# Fitting a nanobody to a greasy patch edged with arginines

A site that mixes exposed hydrocarbon with positive charge asks two things of a binder: close nonpolar packing, and polar groups that repay the cost of displacing water. This one, on a Roseobacteraceae protein containing an NADH:ubiquinone oxidoreductase intermediate-associated protein 30 domain, presented valine, methionine, proline and tryptophan alongside several arginines. The binder was a nanobody (VHH). All structures and outcomes here were computed, not measured, and real binding may differ.

Target sequence: MGLAARRASFAVKARTAMQIDFQTPDDWRFISDQVMGGVSTGGVDFHGTGGRHFATLVGDVSTENNGGFIQIRRDVDGLPAGATAMVLTVRGNGAAYKVHLRTRQSERPWHYFAASFDAPAEWTDITLPLADFAPNKDHLQAPVRPTEVRSIGIVAYGADYHANLDIAGIVLR

Starting nanobody: EVQLVESGGGVVQPGGSLRLSCVASRITYRDNLMAWYRQTPGNQRDWLATIDYDGYAFYADSVKGRFTVSRDNAKNTVYLQMNSLRPEDTALYYCRDGWTQYWGQGTLVTVSS

The two are predicted to dock like this:
């Protein structure tokens, strides 16, 4: 390993803004609409097969009783100030899922900015520009300001369907 | 990791009042939601009310106007104030948070003459 190669490797690492993995299950909490009277069921499992760590969000989403979600969520203390996109490494059952961002403008847990993605059968990197995250309440001022983000949710939401989503990483760039 | 303990149940006459408590071992997230449910034998658990960390609450139609949920975050405690109790309110009452996938033992409320 030459000195030049080590410098190049270091420079590439220094340009990576923020990486979130799924090696630490305690960073994530599973939440269902049952806390709000819903009847969706499911859970999360964490895996480390073949050198790849990922979480599996699985369950049956039901819109009965004004419900309609299962999710996993983690706290963050802001995203990098220069971040413009969130890149997810996912696979799943071909259904649509969402990322919900709560910020310091989110006065209630159900106030968020959201963007949607589909989960193809094979591991795929999906780019969600931060500018595409839409607020669900008038007091939330788009675009999302990265440093104001306080939690990230990976959500199966809004319809009756079976959720089956693996997620191995989130990169902010 | 969060444990929830319900208390305050008992026997009360129709028209009476009772206050239930739910003590959590800890509340570690500002977006925490706490909910109350009740269950009669042979039936599913019925959702009654939910309260967020800041005290915003909402209710099932069957108890709106009679039941009030509140919380004291310094004590990690959520309360259910039940007024104008009726015999059909007789049930085991449970609290739950977004972290708990399991139900506790509950606290029994009996409304009878």

Numbering is sequential along each chain, not by an antibody scheme, and all mutations were in the binder. Each variant was built on and compared with the reference, the best design up to that point.

At the start, the binder's CDR1 reached the target's R29, R102, V35 and P109, while CDR2 met R108, W110 and M36. CDR3 touched the target's R29 and Q34, and framework residues lay along its Q34–G37 stretch.

## 1. Y56Q

Y56Q was tried, and binding dropped, per the model. The CDR2 tyrosine had packed against the target's R108 and W110, and with glutamine the complex could not be placed reliably. An aromatic ring offers a broad face to both guanidinium and indole, which a flexible amide probably could not replace.

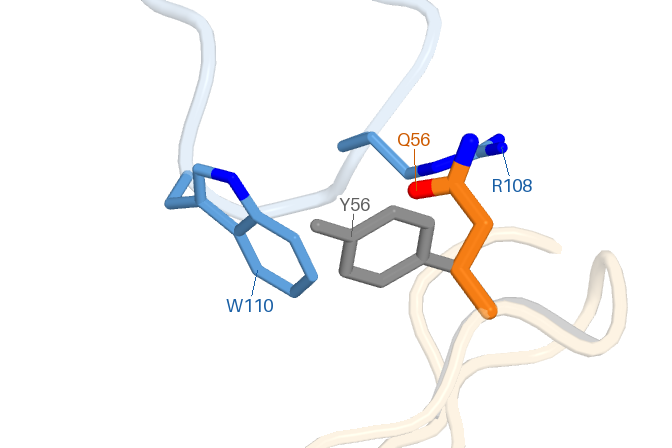
Y56Q laid onto the earlier pose beside target R108 and W110, with the old side chain gray, the new one orange and target residues blue. Here and below, any dashes link polar atoms that lie close in one sampled model; the discussion ignores those that don't recur across predictions.

## 2. F58K and T100D

The model suggested that F58K with T100D left affinity lower than before. No trustworthy pose emerged. The binder's F58, in CDR2, had rested on the target's M36 and W110, whereas T100 in CDR3 had no steady partner. Putting a charge against that nonpolar pair was the likelier cost, though the mutations were not separated.

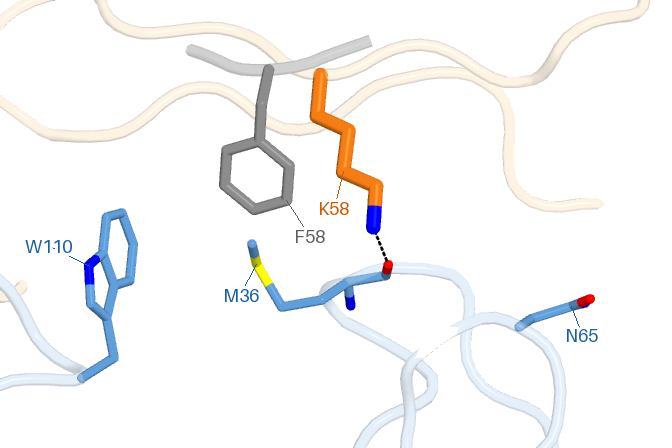
F58K near target M36, N65 and W110.

## 3. L33W

For the L33W variant, the predicted strength of binding shrank. The CDR1 leucine had sat against the target's V35 and P109, and tryptophan left the docking uncertain. The position remained hydrophobic, so I suspect the rigid indole was too bulky for the space.

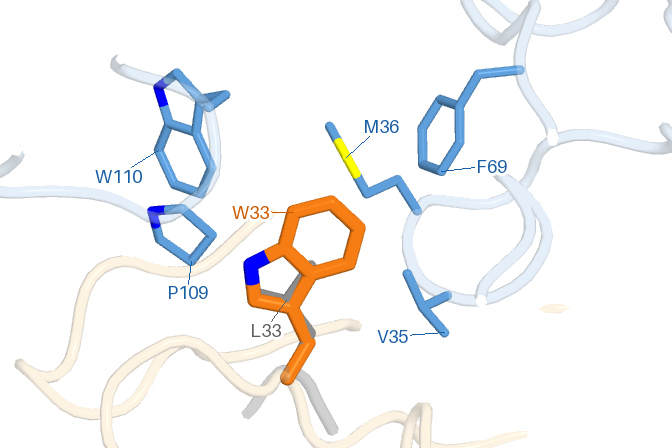
L33W among target V35, M36, F69, P109 and W110.

## 4. Y56L, D97N and G98Y

With Y56L, D97N and G98Y, modelled binding came out weaker than for the reference. There was no dependable pose. Leucine removed the ring lying on the target's R108 and W110. In CDR3, D97 and G98 had only grazed the target's V35, with G98 also brushing F30 and I31. Lost ring packing or crowding at 98 could each have contributed.

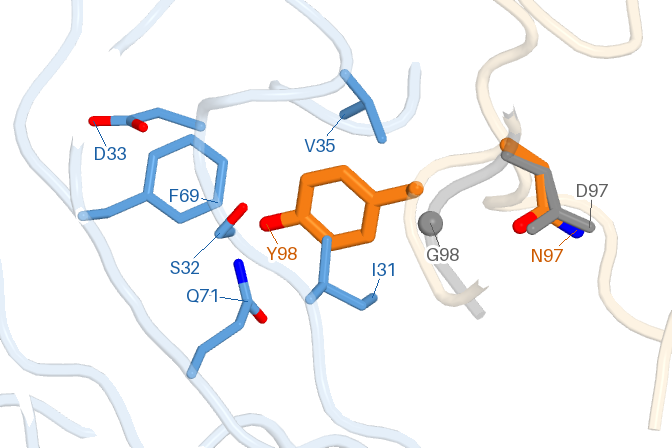
G98Y and D97N laid onto the earlier pose near target I31, S32, D33 and V35.

## 5. L33M

When L33M was tried, computed binding rose. Methionine kept leucine's contacts with the target's V35 and P109 and added M36 and W110. Long, unbranched and flexible, it could apparently follow a surface that leucine only partly reached and tryptophan fitted poorly. This variant became the reference.

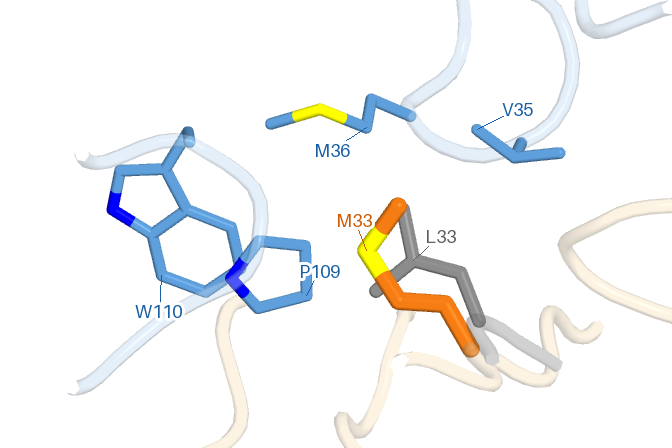
L33M with target V35, M36, P109 and W110.

## 6. D52F, G98Y and Q101K

The model put affinity lower after D52F, G98Y and Q101K. It found no convincing arrangement of the two chains. The binder's D52, in CDR2, had formed a salt bridge with the target's R108 and packed on P109. In CDR3, G98 had skimmed the target's I31 and V35, and Q101 had leaned on F30. Two new rings may have been hard to accommodate, but no single cause could be assigned.

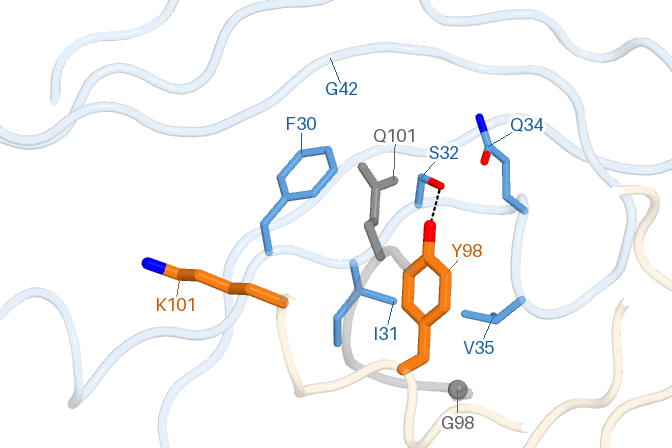
G98Y and Q101K near target F30, I31, S32, Q34 and V35.

## 7. W99Y

For W99Y, the predicted strength of binding persisted. The CDR3 tryptophan had packed on the target's R29, and tyrosine did so too while also touching I31. Either ring seemed to serve, and the extra contact brought no clear gain. The reference kept W99.

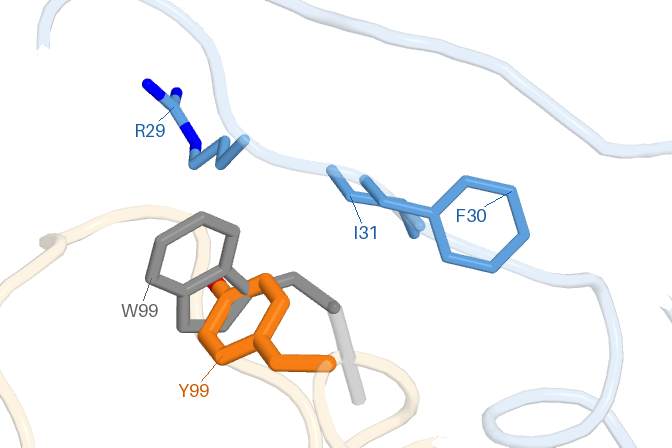
W99Y near target R29, F30 and I31, with the old binder laid onto the new pose.

## 8. Y29K and Y56R

With Y29K and Y56R, predicted binding came out far weaker than for the reference. The pose became unreliable. The binder's Y29, in CDR1, had packed on the target's R29 and D75, and Y56 on R108 and W110. Each mutation replaced a ring beside an arginine with a positive charge, plausibly trading packing for repulsion.

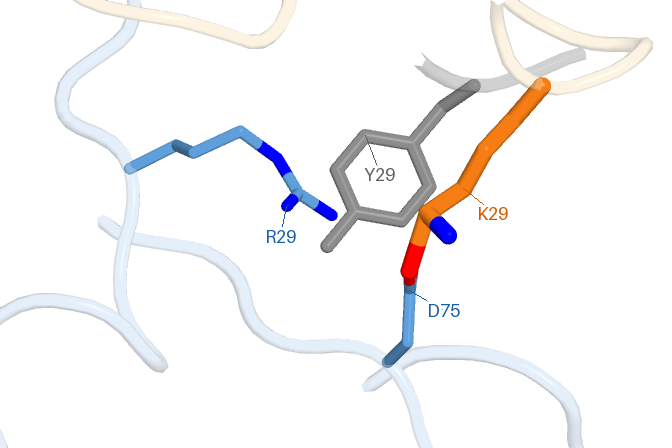
Y29K beside target R29 and D75.

## 9. Y29H and D54E

Y29H and D54E were tried together, and binding fell steeply, per the model. No well-defined complex remained. Histidine offered a smaller, more polar ring to the target's R29 and D75. Glutamate kept the charge with which D54, in CDR2, had paired with the target's R108, but added a methylene. Both look conservative, so at least one position probably depended on precise geometry.

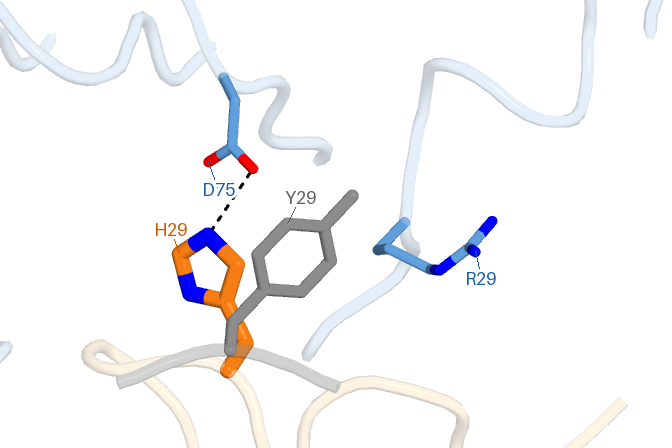
Y29H beside target R29 and D75.

## 10. D31Q, D97W and T100R

The model suggested that D31Q, D97W and T100R left affinity much lower than before. It could not settle on a pose. The binder's D31, in CDR1, had bridged the target's R29 and R102, despite the like charge of D75 nearby, and glutamine cannot form those ion pairs. Bulk at 97, previously just grazing the target's V35, or a positive charge at the unengaged 100 may also have hurt.

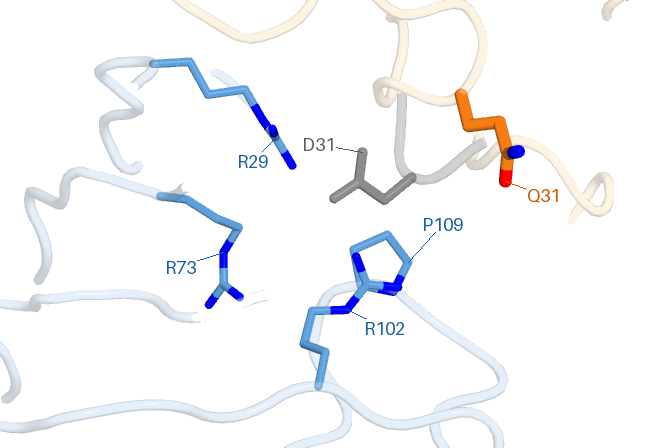
D31Q laid onto the earlier pose among target R29, R73, R102 and P109.

## 11. T28I, R96K and W99Y

For the T28I, R96K and W99Y variant, the computed strength of binding grew. Position 28 in CDR1 had no steady contact before or after. In CDR3, K96 packed on the target's Q34 where arginine had hydrogen-bonded, and Y99 lay on the target's I31 in place of tryptophan's contact with R29.

The binder's G98 gained a backbone-to-backbone hydrogen bond with the target's S32, while the binder's D31 lost its bridge to R102. Since W99Y alone had been neutral, the gain presumably needed one or both of the other mutations, perhaps by reseating CDR3. All three were carried forward.

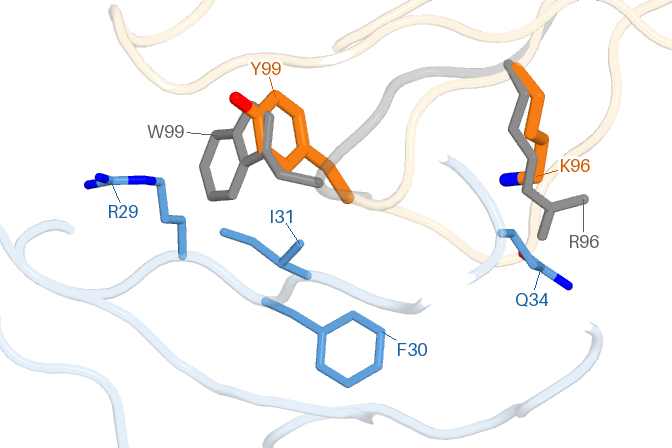
W99Y and R96K near target R29, F30, I31 and Q34, with the old binder laid onto the new pose.

## 12. G98K

With G98K, modelled binding came out far weaker than for the reference. The glycine's backbone had been bonded to the target's S32, and lysine left no credible pose. That close approach may have allowed little room for a side chain, or required a conformation easiest for glycine. Either would fit both variants containing G98Y.

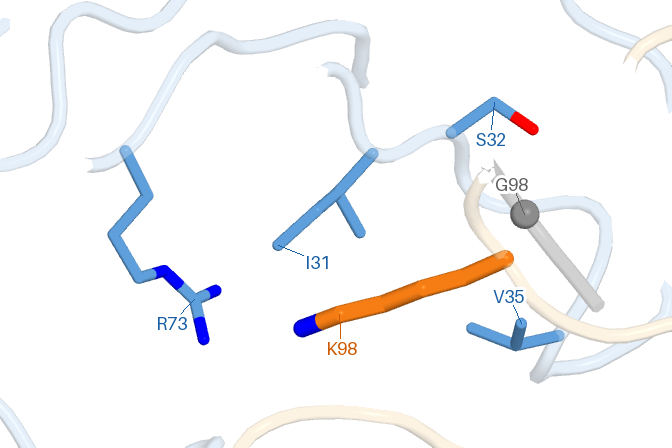
G98K laid onto the earlier pose near target I31, S32, V35 and R73.

## 13. D31N, T50V and Y56F

On trying D31N, T50V and Y56F, predicted binding dropped. The pose shifted. The binder's D31 had by then been bridging the target's R29 and R73, whereas asparagine made neutral contacts with R29 and D75. In CDR2, valine exchanged T50's hydrogen bond to the target's V35 backbone for packing on V35 and M36, and F56 had no steady contact.

The binder's W47 picked up a bond to that backbone, but M33 lost the target's M36 and W110, and D52 lost R108. Removing a charge and two hydroxyls may have loosened the interactions holding the binder in register.

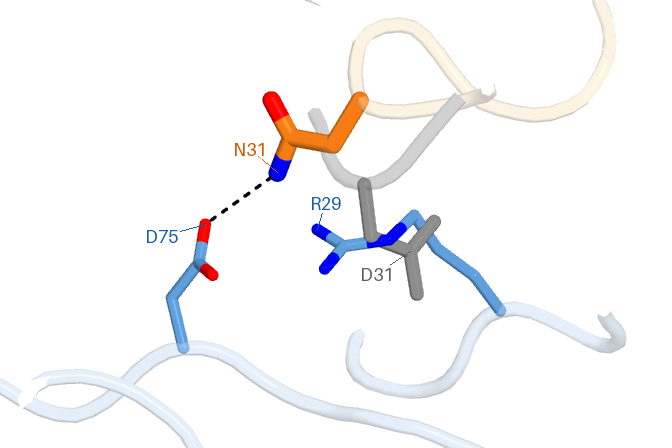
D31N with target R29 and D75, the old binder laid onto the new pose.

## 14. D31Y and K96S

The model gave D31Y with K96S a much lower affinity than before. Its placement of the binder was doubtful. Tyrosine removed the carboxylate paired with the target's R29 and R73, and serine was probably too short to pack on Q34 as lysine had. Every replacement of the binder's D31 had accompanied a predicted loss, though always alongside other mutations.

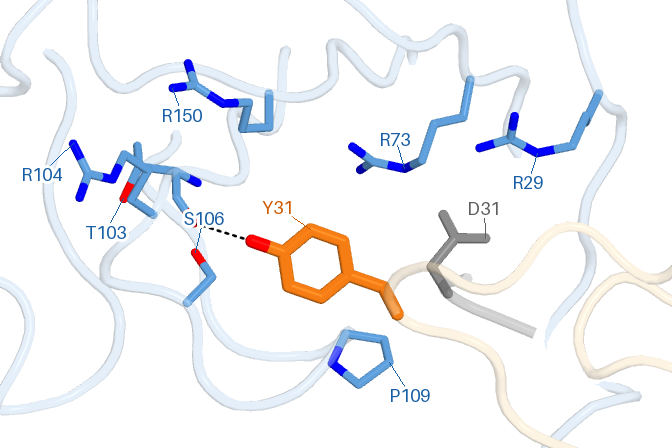
D31Y near target R29, R73, R104 and P109.

## 15. M33L, F58K and Y99W

For the M33L, F58K and Y99W variant, the predicted strength of binding shrank sharply. No reliable pose was found. The binder's M33 and F58 had both covered the target's M36 and W110, so shortening one and charging the other likely undermined the same patch twice. Y99W also replaced the ring on the target's I31, although that exchange had mattered little earlier.

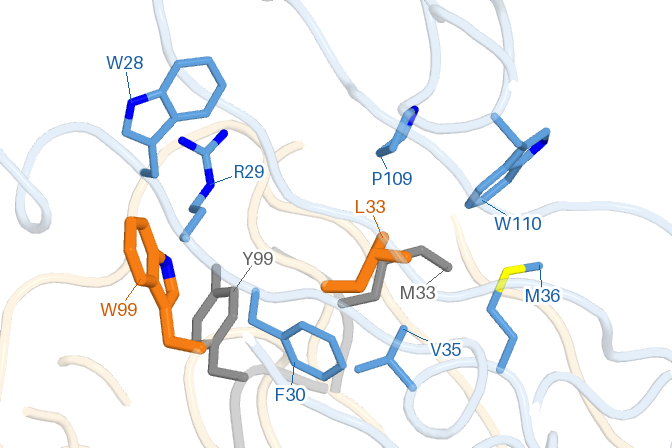
M33L and Y99W near target R29, F30, V35, M36, P109 and W110.

## 16. D52V and Y99N

With D52V and Y99N, modelled binding came out stronger than for the reference. Valine gave up the salt bridge to the target's R108 and packed on P109 and W110, while asparagine lay against R29 instead of I31. The binder's Q101 regained the target's F30, but D31 stopped packing on R73 and G98 lost its bond to S32.

A compact hydrophobe may have suited position 52 better than a charge or a bulky phenylalanine, though its effect was not isolated. Both mutations entered the reference.

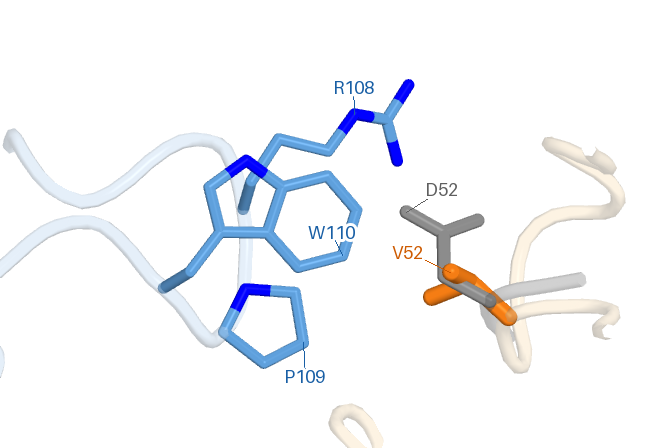
D52V with target R108, P109 and W110.

## 17. N32D, M33L and N99Y

N32D, M33L and N99Y were tried, and binding declined, per the model. The previously unengaged position 32 in CDR1 gained a salt bridge to the target's R29, and Y99 packed on that arginine as asparagine had. Leucine at 33 kept the target's V35, M36 and W110 but lost P109. Poorer packing there would agree with the single L33M result; in any case, the new ion pair did not compensate.

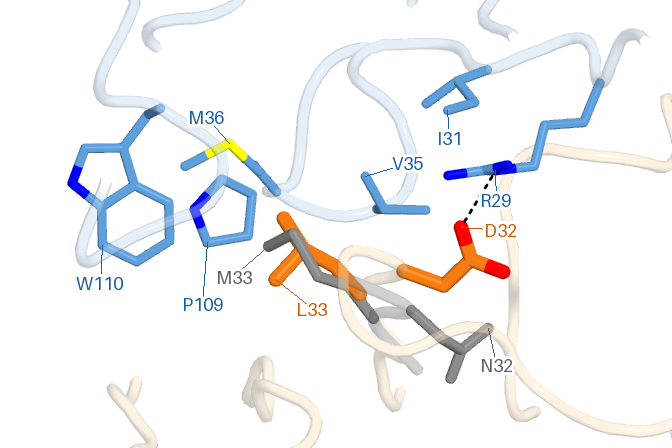
M33L and N32D near target R29, V35, M36, P109 and W110.

## 18. N99D

The model suggested that N99D left affinity higher than before. Aspartate kept asparagine's packing on the target's R29 and added a salt bridge to it. The two side chains are almost identical in shape, so charge was the likely source of the gain. The mutation was kept.

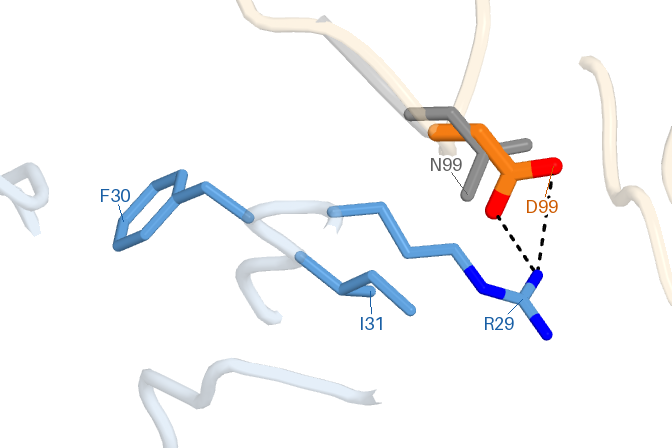
N99D near target R29, F30 and I31.

## What this target wants from a binder

The N99D variant was the best overall, with a confidently modelled interface and predicted binding far stronger than at the start. Its net mutations were T28I, L33M, D52V, R96K and W99D.

Final nanobody: EVQLVESGGGVVQPGGSLRLSCVASRIIYRDNMMAWYRQTPGNQRDWLATIVYDGYAFYADSVKGRFTVSRDNAKNTVYLQMNSLRPEDTALYYCKDGDTQYWGQGTLVTVSS

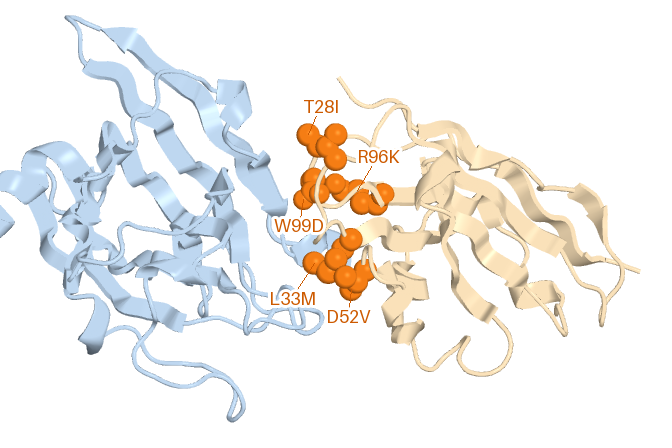
The final complex, with the target pale blue, the binder pale orange and side chains that differ from the start as orange spheres.

The predictions favored close nonpolar cover of the target's V35, M36, P109 and W110: flexible methionine at binder position 33, compact valine at 52, and rings at 56 and 58. The binder's W47 extended that cover to the target's M36 and G37, Y37 and T50 hydrogen-bonded to the Q34–V35 backbone, and Q101 rested on F30.

Around the patch, they favored an aspartate and a tyrosine for each of two arginines. The binder's D31 and Y29 met the target's R29, reinforced by D99, while D54 and Y56 met R108. Salt bridges were not valuable everywhere, since one was given up at 52 in a predicted gain and another added at 32 in a predicted loss.

The model disfavored tryptophan at 33, glutamine at 56 and lysine at 98, each tested alone. With less certainty, because the evidence came from combinations, it argued against neutralizing binder position 31, putting positive charges in place of the rings at 29, 56 and 58, or giving G98 any large side chain.